Mutating a minibinder against a GNAT acetyltransferase

The target is an acetyltransferase (GNAT) domain-containing protein from Pseudomonadota.

Target sequence: MIRRATADDLARVDLLIKAHPSALMDKGIDQLHEMLEAEDCEILIREDQGFAGFATLHMLYDQVWYLDNFAVDGPGQGQKLIRDMLAVVFDELGAHRLMCDVVFDNAAGMTAMRRAGFTFEGNMRQCWKRGGIWVDCHAFSMLAPEWQKIRG

Starting minibinder: MVEYTTAEIEFDPDENAWIITLLFRDADGNVLERAKVIADPDLTEEELERTARLDAFLYYKHQGLPRKIKI

The two are predicted to dock like this:
């Protein structure tokens, strides 16, 4: 299921981030430790007979959150993680709006956001200097009323 | 090293736009880097602050600047 991370989870989260350098920016394990202590961040762990994935979330301002990174370990875990994370964000944390972005060549990530019910909001031109090259990201969002329709 | 971000907001009448200057500061408050964001002239003070916070977060997310935002 889904739970808050502890310090013991961060090595696995760090390894999974490092496994996806073209899609996820690696800010290092020290940043993950700082996030555990911050009141404006959440690190969520999905368990399915062991570690199955993570999501990092940041509150921008009241009721508006940003999905920083997420990744899964194993087939079939992506939509389950996203749905579990959406329930935390909207039903537990009381968000009105959840934002994210997906780098332009991460087709799997963009498909995952659309399948989960996120709405495309536009192209973020040259927002990430990835490996010395400026690349675009696609912006997505979900609103609380949209989540209410999805969850039934 | 950059430790936190602040913002200065100023209206430019020649461009008919708000100029948001993000200031990336070290632990002593010295400005090490800057970034400018141009914003709609019709935005309220609250909307400008929210814009500044979002853009500062995007610098954290995409360029590895610090997550700590004091706006």
């Amino acid at each position: 299921m889904i739970r808050r991370a502890t310090a013991d989870d961060l090595a696995r989260v760090d390894l999974l981030i490092k496994a996806h350098p073209s899609a996820l920016m690696d800010k290092g394990i020290d940043q993950l430790h700082e996030m555990l202590e911050a009141e404006d961040c959440e690190i969520l762990i999905r368990e399915d007979q062991g570690f199955a994935g993570f999501a990092t979330l940041h509150m921008l301002y009241d009721q508006v959150w940003y999905l920083d990174n997420f990744a899964v370990d194993g087939p079939g875990q992506g939509q389950k993680l996203i749905r579990d994370m959406l329930a935390v964000v909207f039903d537990e944390l009381g968000a009105h709006r959840l934002m994210c972005d997906v780098v332009f060549d991460n087709a799997a990530g963009m498909t995952a956001m659309r399948r989960a019910g996120f709405t495309f909001e536009g192209n973020m031109r040259q927002c990430w200097k990835r490996g010395g090259i400026w690349v675009d990201c696609h912006a997505f969002s979900m609103l609380a009323p949209e989540w209410q329709k999805i969850r039934g | 090293m950059v430790e936190y971000t602040t913002a200065e907001i100023e209206f430019d009448p020649d461009e008919n736009a708000w100029i948001i200057t993000l200031l990336f500061r070290d632990a002593d408050g010295n400005v090490l880097e800057r970034a400018k964001v141009i914003a709609d002239p019709d935005l309220t003070e609250e909307e400008l602050e929210r814009t500044a916070r979002l853009d500062a977060f995007l610098y954290y997310k995409h360029q590895g600047l610090p997550r700590k935002i004091k706006i």

All structures and effects described here were computed, and none was measured in an experiment.

The first round gave the binder asparagine in place of Arg53, glutamine in place of Tyr60 and leucine in place of Arg67. Predicted affinity fell sharply, and no reliable complex emerged. In the binder's helix, Arg53 had hydrogen-bonded to the backbone of target Leu60, and Tyr60 to target Asp68. Loop residue Arg67 had formed a salt bridge with target Asp40, which leucine cannot do.

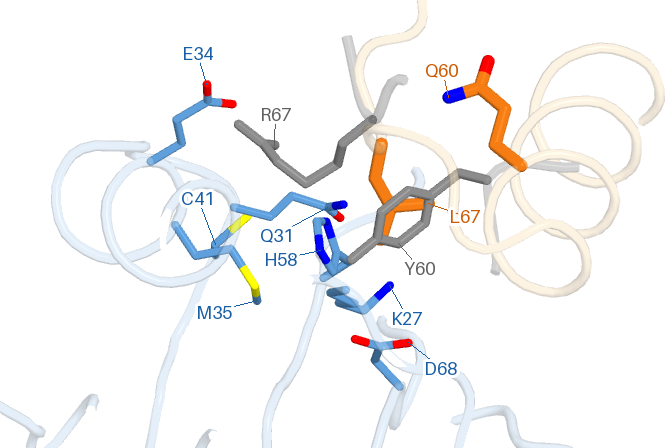
Leucine in place of Arg67 and glutamine in place of Tyr60 near target Gln31, His58 and Asp68, with old side chains gray, new ones orange and target residues blue. The close-ups each come from a single predicted structure, whose polar contacts are dashed; the description keeps to bonds found in a majority of the models.

Tryptophan in place of Tyr60, tyrosine in place of His62 and glycine in place of Gln63 made binding far less likely, by the model, leaving no trustworthy pose. Binder His62 had hydrogen-bonded to target Asp101, and Gln63 had rested on target Trp134. Glycine offers no side chain for packing and tends to loosen helices.

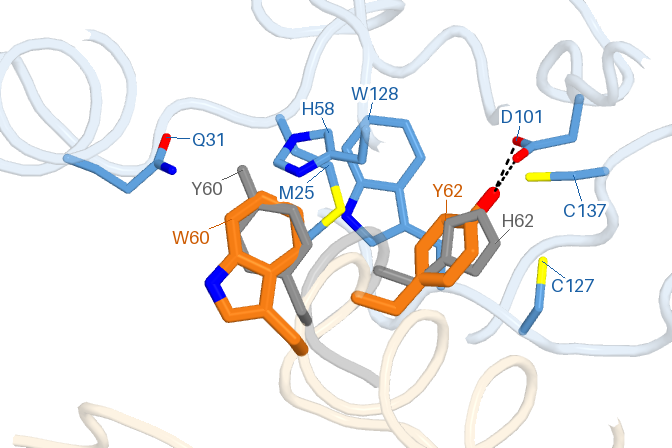
Tyrosine in place of His62 and tryptophan in place of Tyr60, near target His58, Asp101 and Trp128.

With glutamate in place of Arg50, tyrosine in place of His62 and leucine in place of Arg67, predicted affinity again dropped steeply. The binder could not be placed confidently. Its helix residue Arg50 had lain against target Tyr61, and losing both arginines may have been costly against a surface rich in acidic groups.

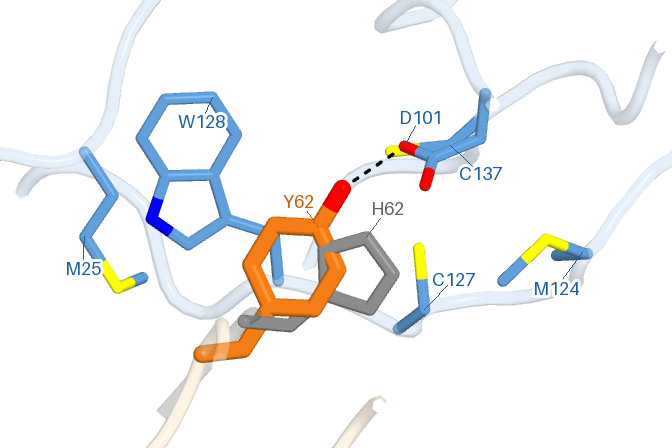
Tyrosine in place of His62, near target Asp101, Met124 and Trp128.

Next came lysine in place of Arg50, asparagine in place of Gln63 and aspartate in place of Arg67. Predicted affinity decreased greatly, with no dependable pose. The first two mutations were conservative, whereas the third reversed a charge beside target Asp40, suggesting repulsion.

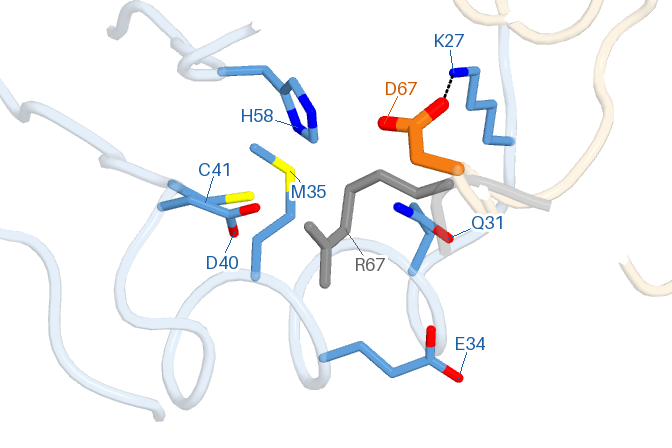
Aspartate in place of Arg67, near target Glu34, Asp40 and His58.

Isoleucine in place of Arg50, tryptophan in place of Phe57 and lysine in place of Tyr60 left the binder much less likely to bind, by the model, and its position uncertain. The helix's Phe57 had nestled among target His58, Leu60 and Tyr66, where a larger ring might not fit.

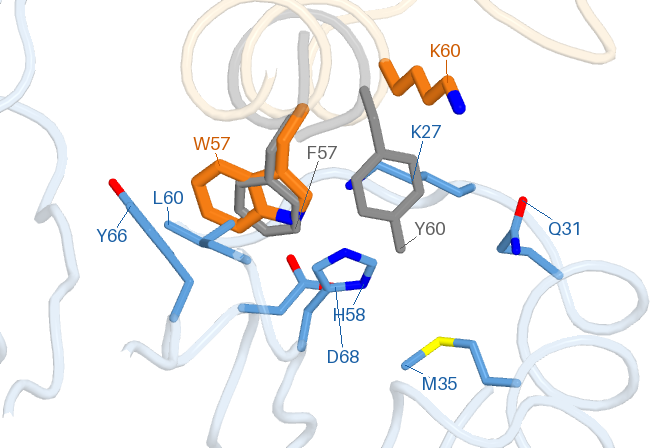
Tryptophan in place of Phe57 and lysine in place of Tyr60, overlaid on the earlier pose near target His58, Tyr66 and Asp68.

A large decrease in predicted affinity followed methionine in place of Phe57, leucine in place of Tyr60 and glutamate in place of Arg67. No convincing complex formed. The binder had lost flat rings that packed around target His58 and Gln31, along with the positive charge facing target Asp40. The starting design remained the incumbent.

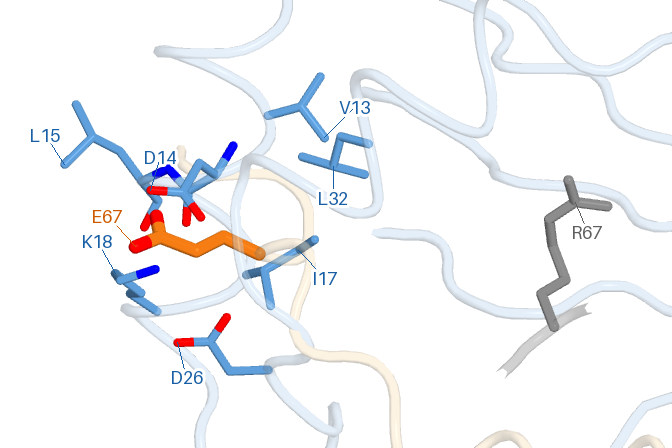
Glutamate in place of Arg67, overlaid on the earlier pose, with target Asp14, Lys18 and Asp26 among the residues drawn.

Glycine in place of Met1, lysine in place of Val2 and threonine in place of Ile38 increased predicted affinity greatly, and this variant became the incumbent. Neither the two loop positions nor the strand position touched the target steadily, before or after. Binder Arg53 gained packing on target Tyr61, and Arg67 a salt bridge with target Glu34. The effect was presumably indirect, and the contacts do not reveal its cause.

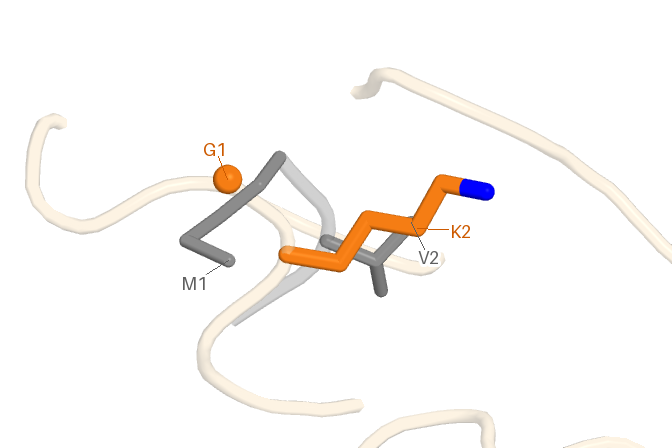
Glycine in place of Met1 and lysine in place of Val2, with no target residue near enough to draw.

The new incumbent received histidine in place of Arg50, methionine in place of His62 and leucine in place of Gln63. Predicted affinity fell heavily, and the pose became unreliable. Binder Arg50 had been pairing with target Asp62, while Gln63 only grazed the target. Methionine could not reproduce the hydrogen bond from binder His62 to target Asp101, a plausible part of the cost.

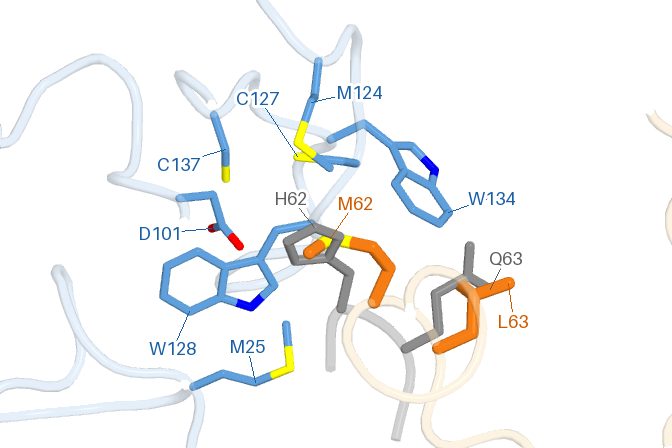
Methionine in place of His62 and leucine in place of Gln63, near target Asp101, Cys127 and Trp134.

Leucine in place of Arg50, glutamate in place of Arg53 and phenylalanine in place of Tyr60 also made binding far less likely, by the model, with no credible pose. Both binder arginines had leaned on target Tyr61, and glutamate may have been unwelcome so close to target Asp62. Phenylalanine kept the ring but lacked the hydroxyl that had bonded to target Asp68.

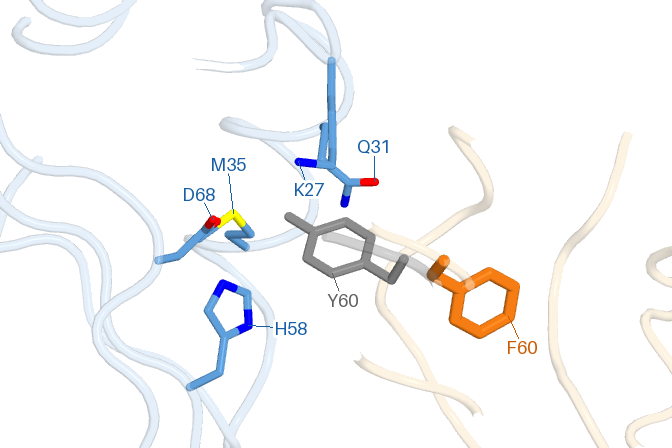
Phenylalanine in place of Tyr60, overlaid on the earlier pose near target Gln31, His58 and Asp68.

Predicted affinity decreased sharply with tyrosine in place of Phe57, phenylalanine in place of His62 and threonine in place of Arg67. Binder Tyr57 added a hydrogen bond to target Asp68, and Phe62 packed more widely but made no hydrogen bond to target Asp101. Thr67 hydrogen-bonded to target Glu34, but arginine's salt bridges to Glu34 and Asp40 were gone. Extra packing apparently did not repay the lost polar interactions.

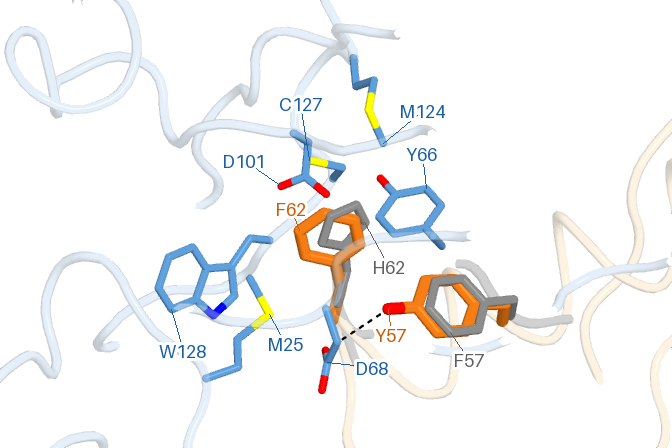
Phenylalanine in place of His62 and tyrosine in place of Phe57, near target Tyr66, Asp68 and Asp101.

The following round combined tyrosine in place of Trp18, tryptophan in place of Tyr60 and tyrosine in place of His62. Predicted affinity decreased. Binder strand position 18 stayed clear of the target. Trp60 reached target Met35 and hydrogen-bonded to Gln31 instead of Asp68, while Tyr62 kept the bond to target Asp101 and spread onto Trp128 and Cys137. Binder Arg67 lost its bridge to target Glu34, but the contacts do not clearly explain the decline.

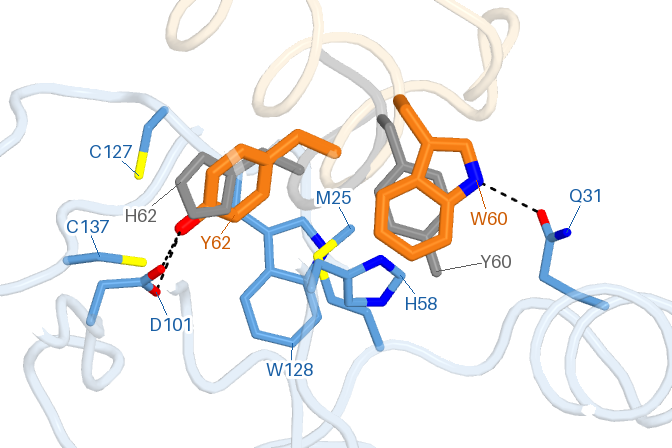
Tyrosine in place of His62 and tryptophan in place of Tyr60, near target Gln31, Asp101 and Cys137.

Arginine in place of Leu32, glutamine in place of Arg50 and tryptophan in place of Tyr60 raised predicted affinity, and all three were carried forward. Binder strand position 32 made no steady contact. Gln50 kept the packing on target Tyr61 without the bridge to Asp62. Trp60 exchanged the hydrogen bond to target Asp68 for packing against it, and its backbone bonded to target Lys27. Binder Lys61 and His62 now touched target Met25, and Leu54 reached target Leu60, although Arg67 lost its bridge to target Glu34. The helix may have seated more snugly, but no single mutation can be credited.

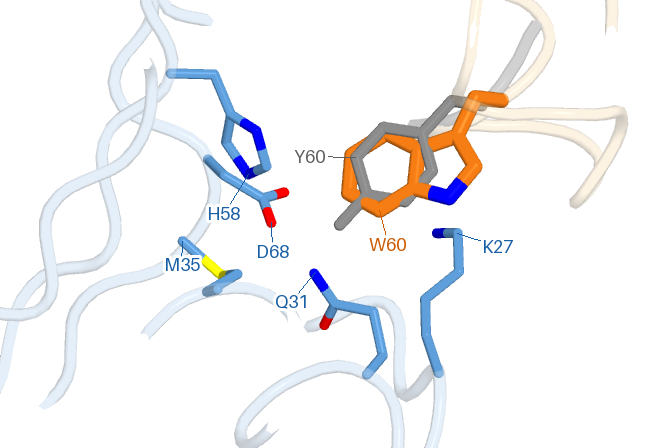
Tryptophan in place of Tyr60, near target Lys27, Gln31, His58 and Asp68.

This incumbent was given valine in place of Lys2, tyrosine in place of Trp60 and tyrosine in place of His62. It became much less likely to bind, by the model. Binder position 2 lost a faint contact with target Glu34, and Tyr60 neither bonded to target Lys27 nor engaged Asp68. Tyr62 again packed broadly, but binder Leu58 slipped off target Met124 and Arg67 lost its hydrogen bond to target His58. The larger ring at 62 may have shifted its neighbors.

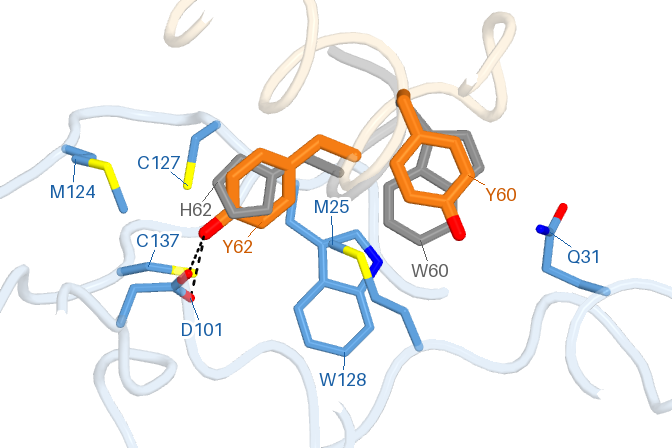
Tyrosine in place of both His62 and Trp60, near target Met25, Gln31 and Asp101.

Alanine in place of Leu54, methionine in place of Gln63 and glutamate in place of Arg67 cut predicted affinity severely and left the pose unresolved. The helix's Leu54 had covered a hydrophobic patch of target Leu60, Tyr66 and Met99, which alanine is probably too small to fill. Glutamate also brought negative charge toward target Asp40.

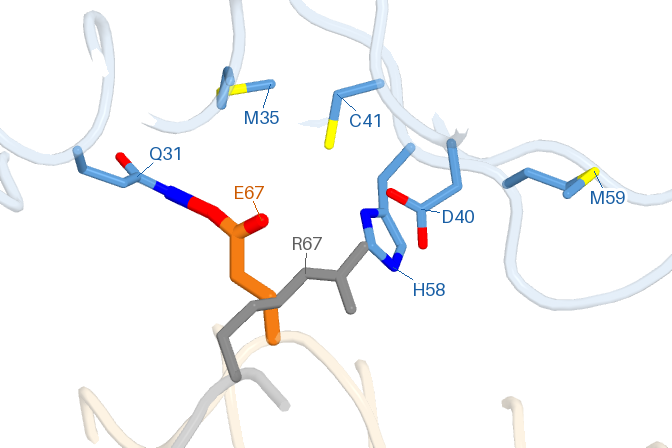
Glutamate in place of Arg67, near target Asp40, Cys41 and His58.

Proline in place of Leu54, phenylalanine in place of Leu58 and aspartate in place of Arg67 produced another large drop in predicted affinity. No pose was dependable. Proline lacks the backbone hydrogen a helix needs, and phenylalanine may have crowded the spot where binder Leu58 met target Tyr66 and Met124.

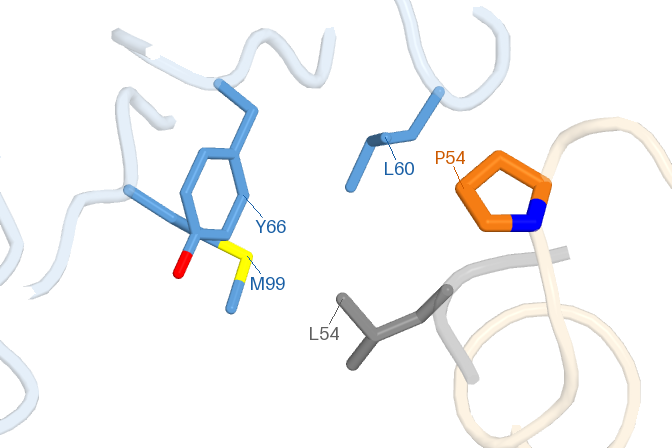
Proline in place of Leu54, overlaid on the earlier pose near target Leu60, Tyr66 and Met99.

By the model, methionine in place of Phe57, arginine in place of Gln63 and glycine in place of Arg67 made binding far less likely. Placement was again uncertain. Flexible methionine may have been a poor substitute for the ring against target Tyr66, and glycine had no side chain to bond with target His58.

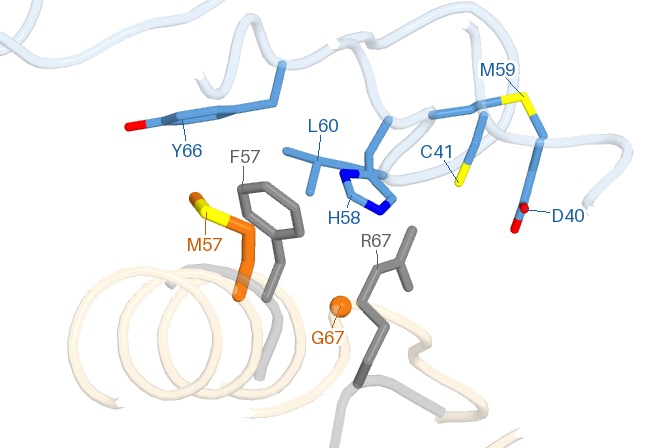
Methionine in place of Phe57 and glycine in place of Arg67, near target Asp40, His58 and Tyr66.

Tyrosine in place of Phe57, glutamate in place of Lys61 and isoleucine in place of His62 lowered predicted affinity greatly, with no reliable complex. The helix's Lys61 had formed a salt bridge with target Asp68 and hydrogen-bonded to its backbone. Glutamate would probably repel that residue, and isoleucine could offer no hydrogen bond to target Asp101.

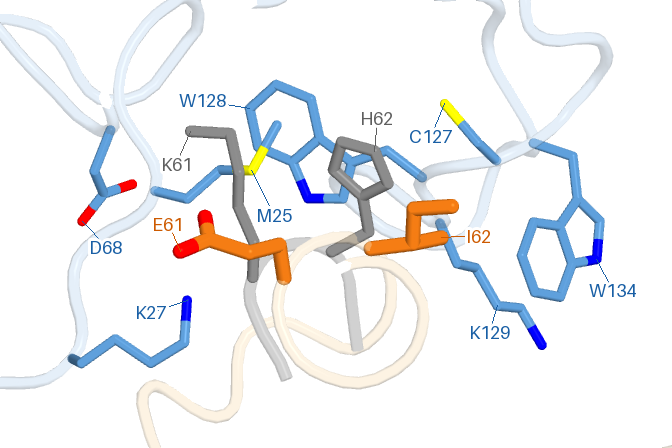
Isoleucine in place of His62 and glutamate in place of Lys61, overlaid on the earlier pose near target Met25, Asp68 and Trp128.

With histidine in place of Lys2, glutamate in place of Leu54 and methionine in place of Leu58, predicted affinity plunged and no firm pose remained. Binder Lys2 had only brushed target Glu34, and methionine preserved the hydrophobic character facing target Met124. Burying glutamate against target Leu60 and Met99 seems the likeliest penalty.

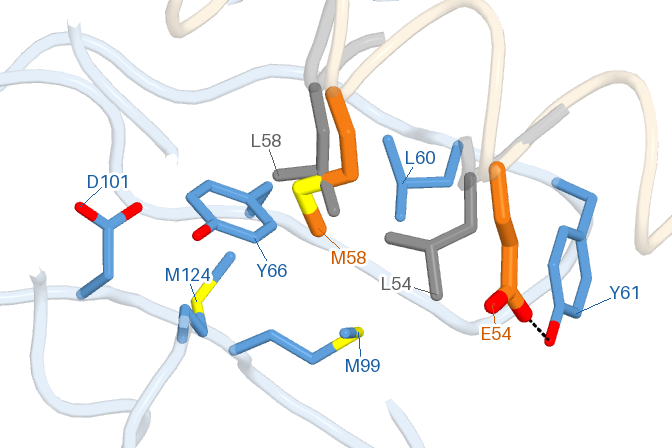
Glutamate in place of Leu54 and methionine in place of Leu58, near target Tyr66, Met99 and Met124.

Serine in place of Gln50, phenylalanine in place of Gln63 and asparagine in place of Gly64 decreased predicted affinity by a wide margin. Binder Ser50 still touched target Tyr61, Phe63 added target Cys127 to its packing on Trp134, and loop residue Asn64 hydrogen-bonded to target Lys27. Binder His62 lost contact with target Met124, but these changes hardly explain so large a drop.

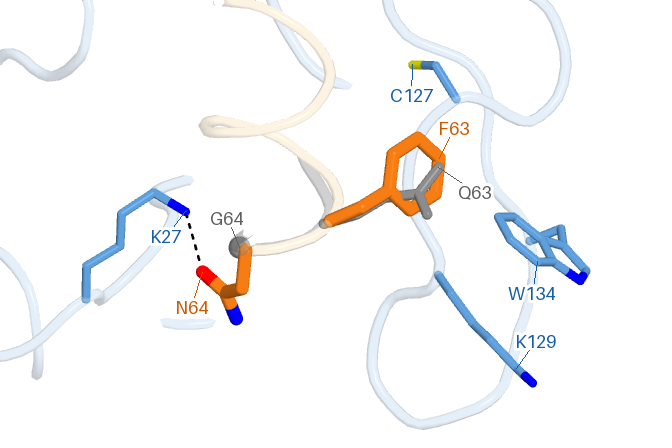
Phenylalanine in place of Gln63 and asparagine in place of Gly64, near target Lys27, Cys127 and Trp134.

The best design overall carried Gly1, Lys2, Arg32, Thr38, Gln50 and Trp60. Its modelled interface was confident, and its predicted affinity was far above that of the start.

Final sequence: GKEYTTAEIEFDPDENAWIITLLFRDADGNVRERAKVTADPDLTEEELEQTARLDAFLYWKHQGLPRKIKI

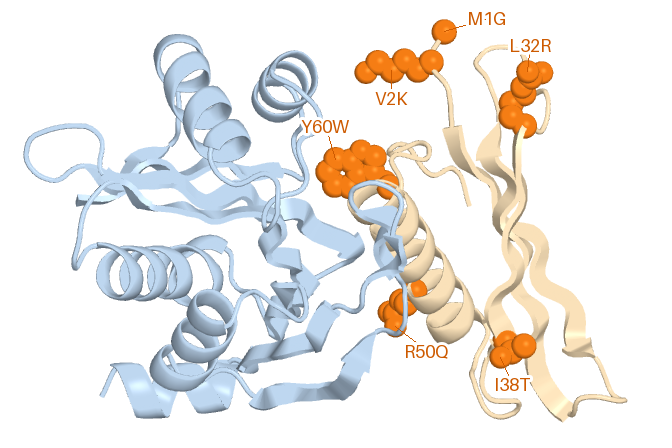
The final complex, with the target pale blue, the binder pale orange and side chains that differ from the start as orange spheres.

Because mutations always came in groups, the preferences at individual positions are inferences. The predictions favor an intact helix with hydrophobic Leu54, Phe57 and Leu58 covering target Leu60, Tyr66, Met99 and Met124. They favor a large aromatic, tryptophan in the best design, at binder position 60 beside target Lys27 and Gln31. Positively charged Lys61 suits target Asp68, and compact, hydrogen-bonding His62 suits target Asp101. At the edges, they favor binder Gln50 and Arg53 on target Tyr61, Gln63 on target Trp134, and Arg67 near target His58 and Asp40.

The predictions argue against acidic residues at binder positions 53, 54, 61 and 67, against shrinking Leu54 or putting proline there, and against larger rings at 62, even when these add contacts. Positions away from the interface also deserve attention, since the largest predicted gain came from mutations with no steady target contact.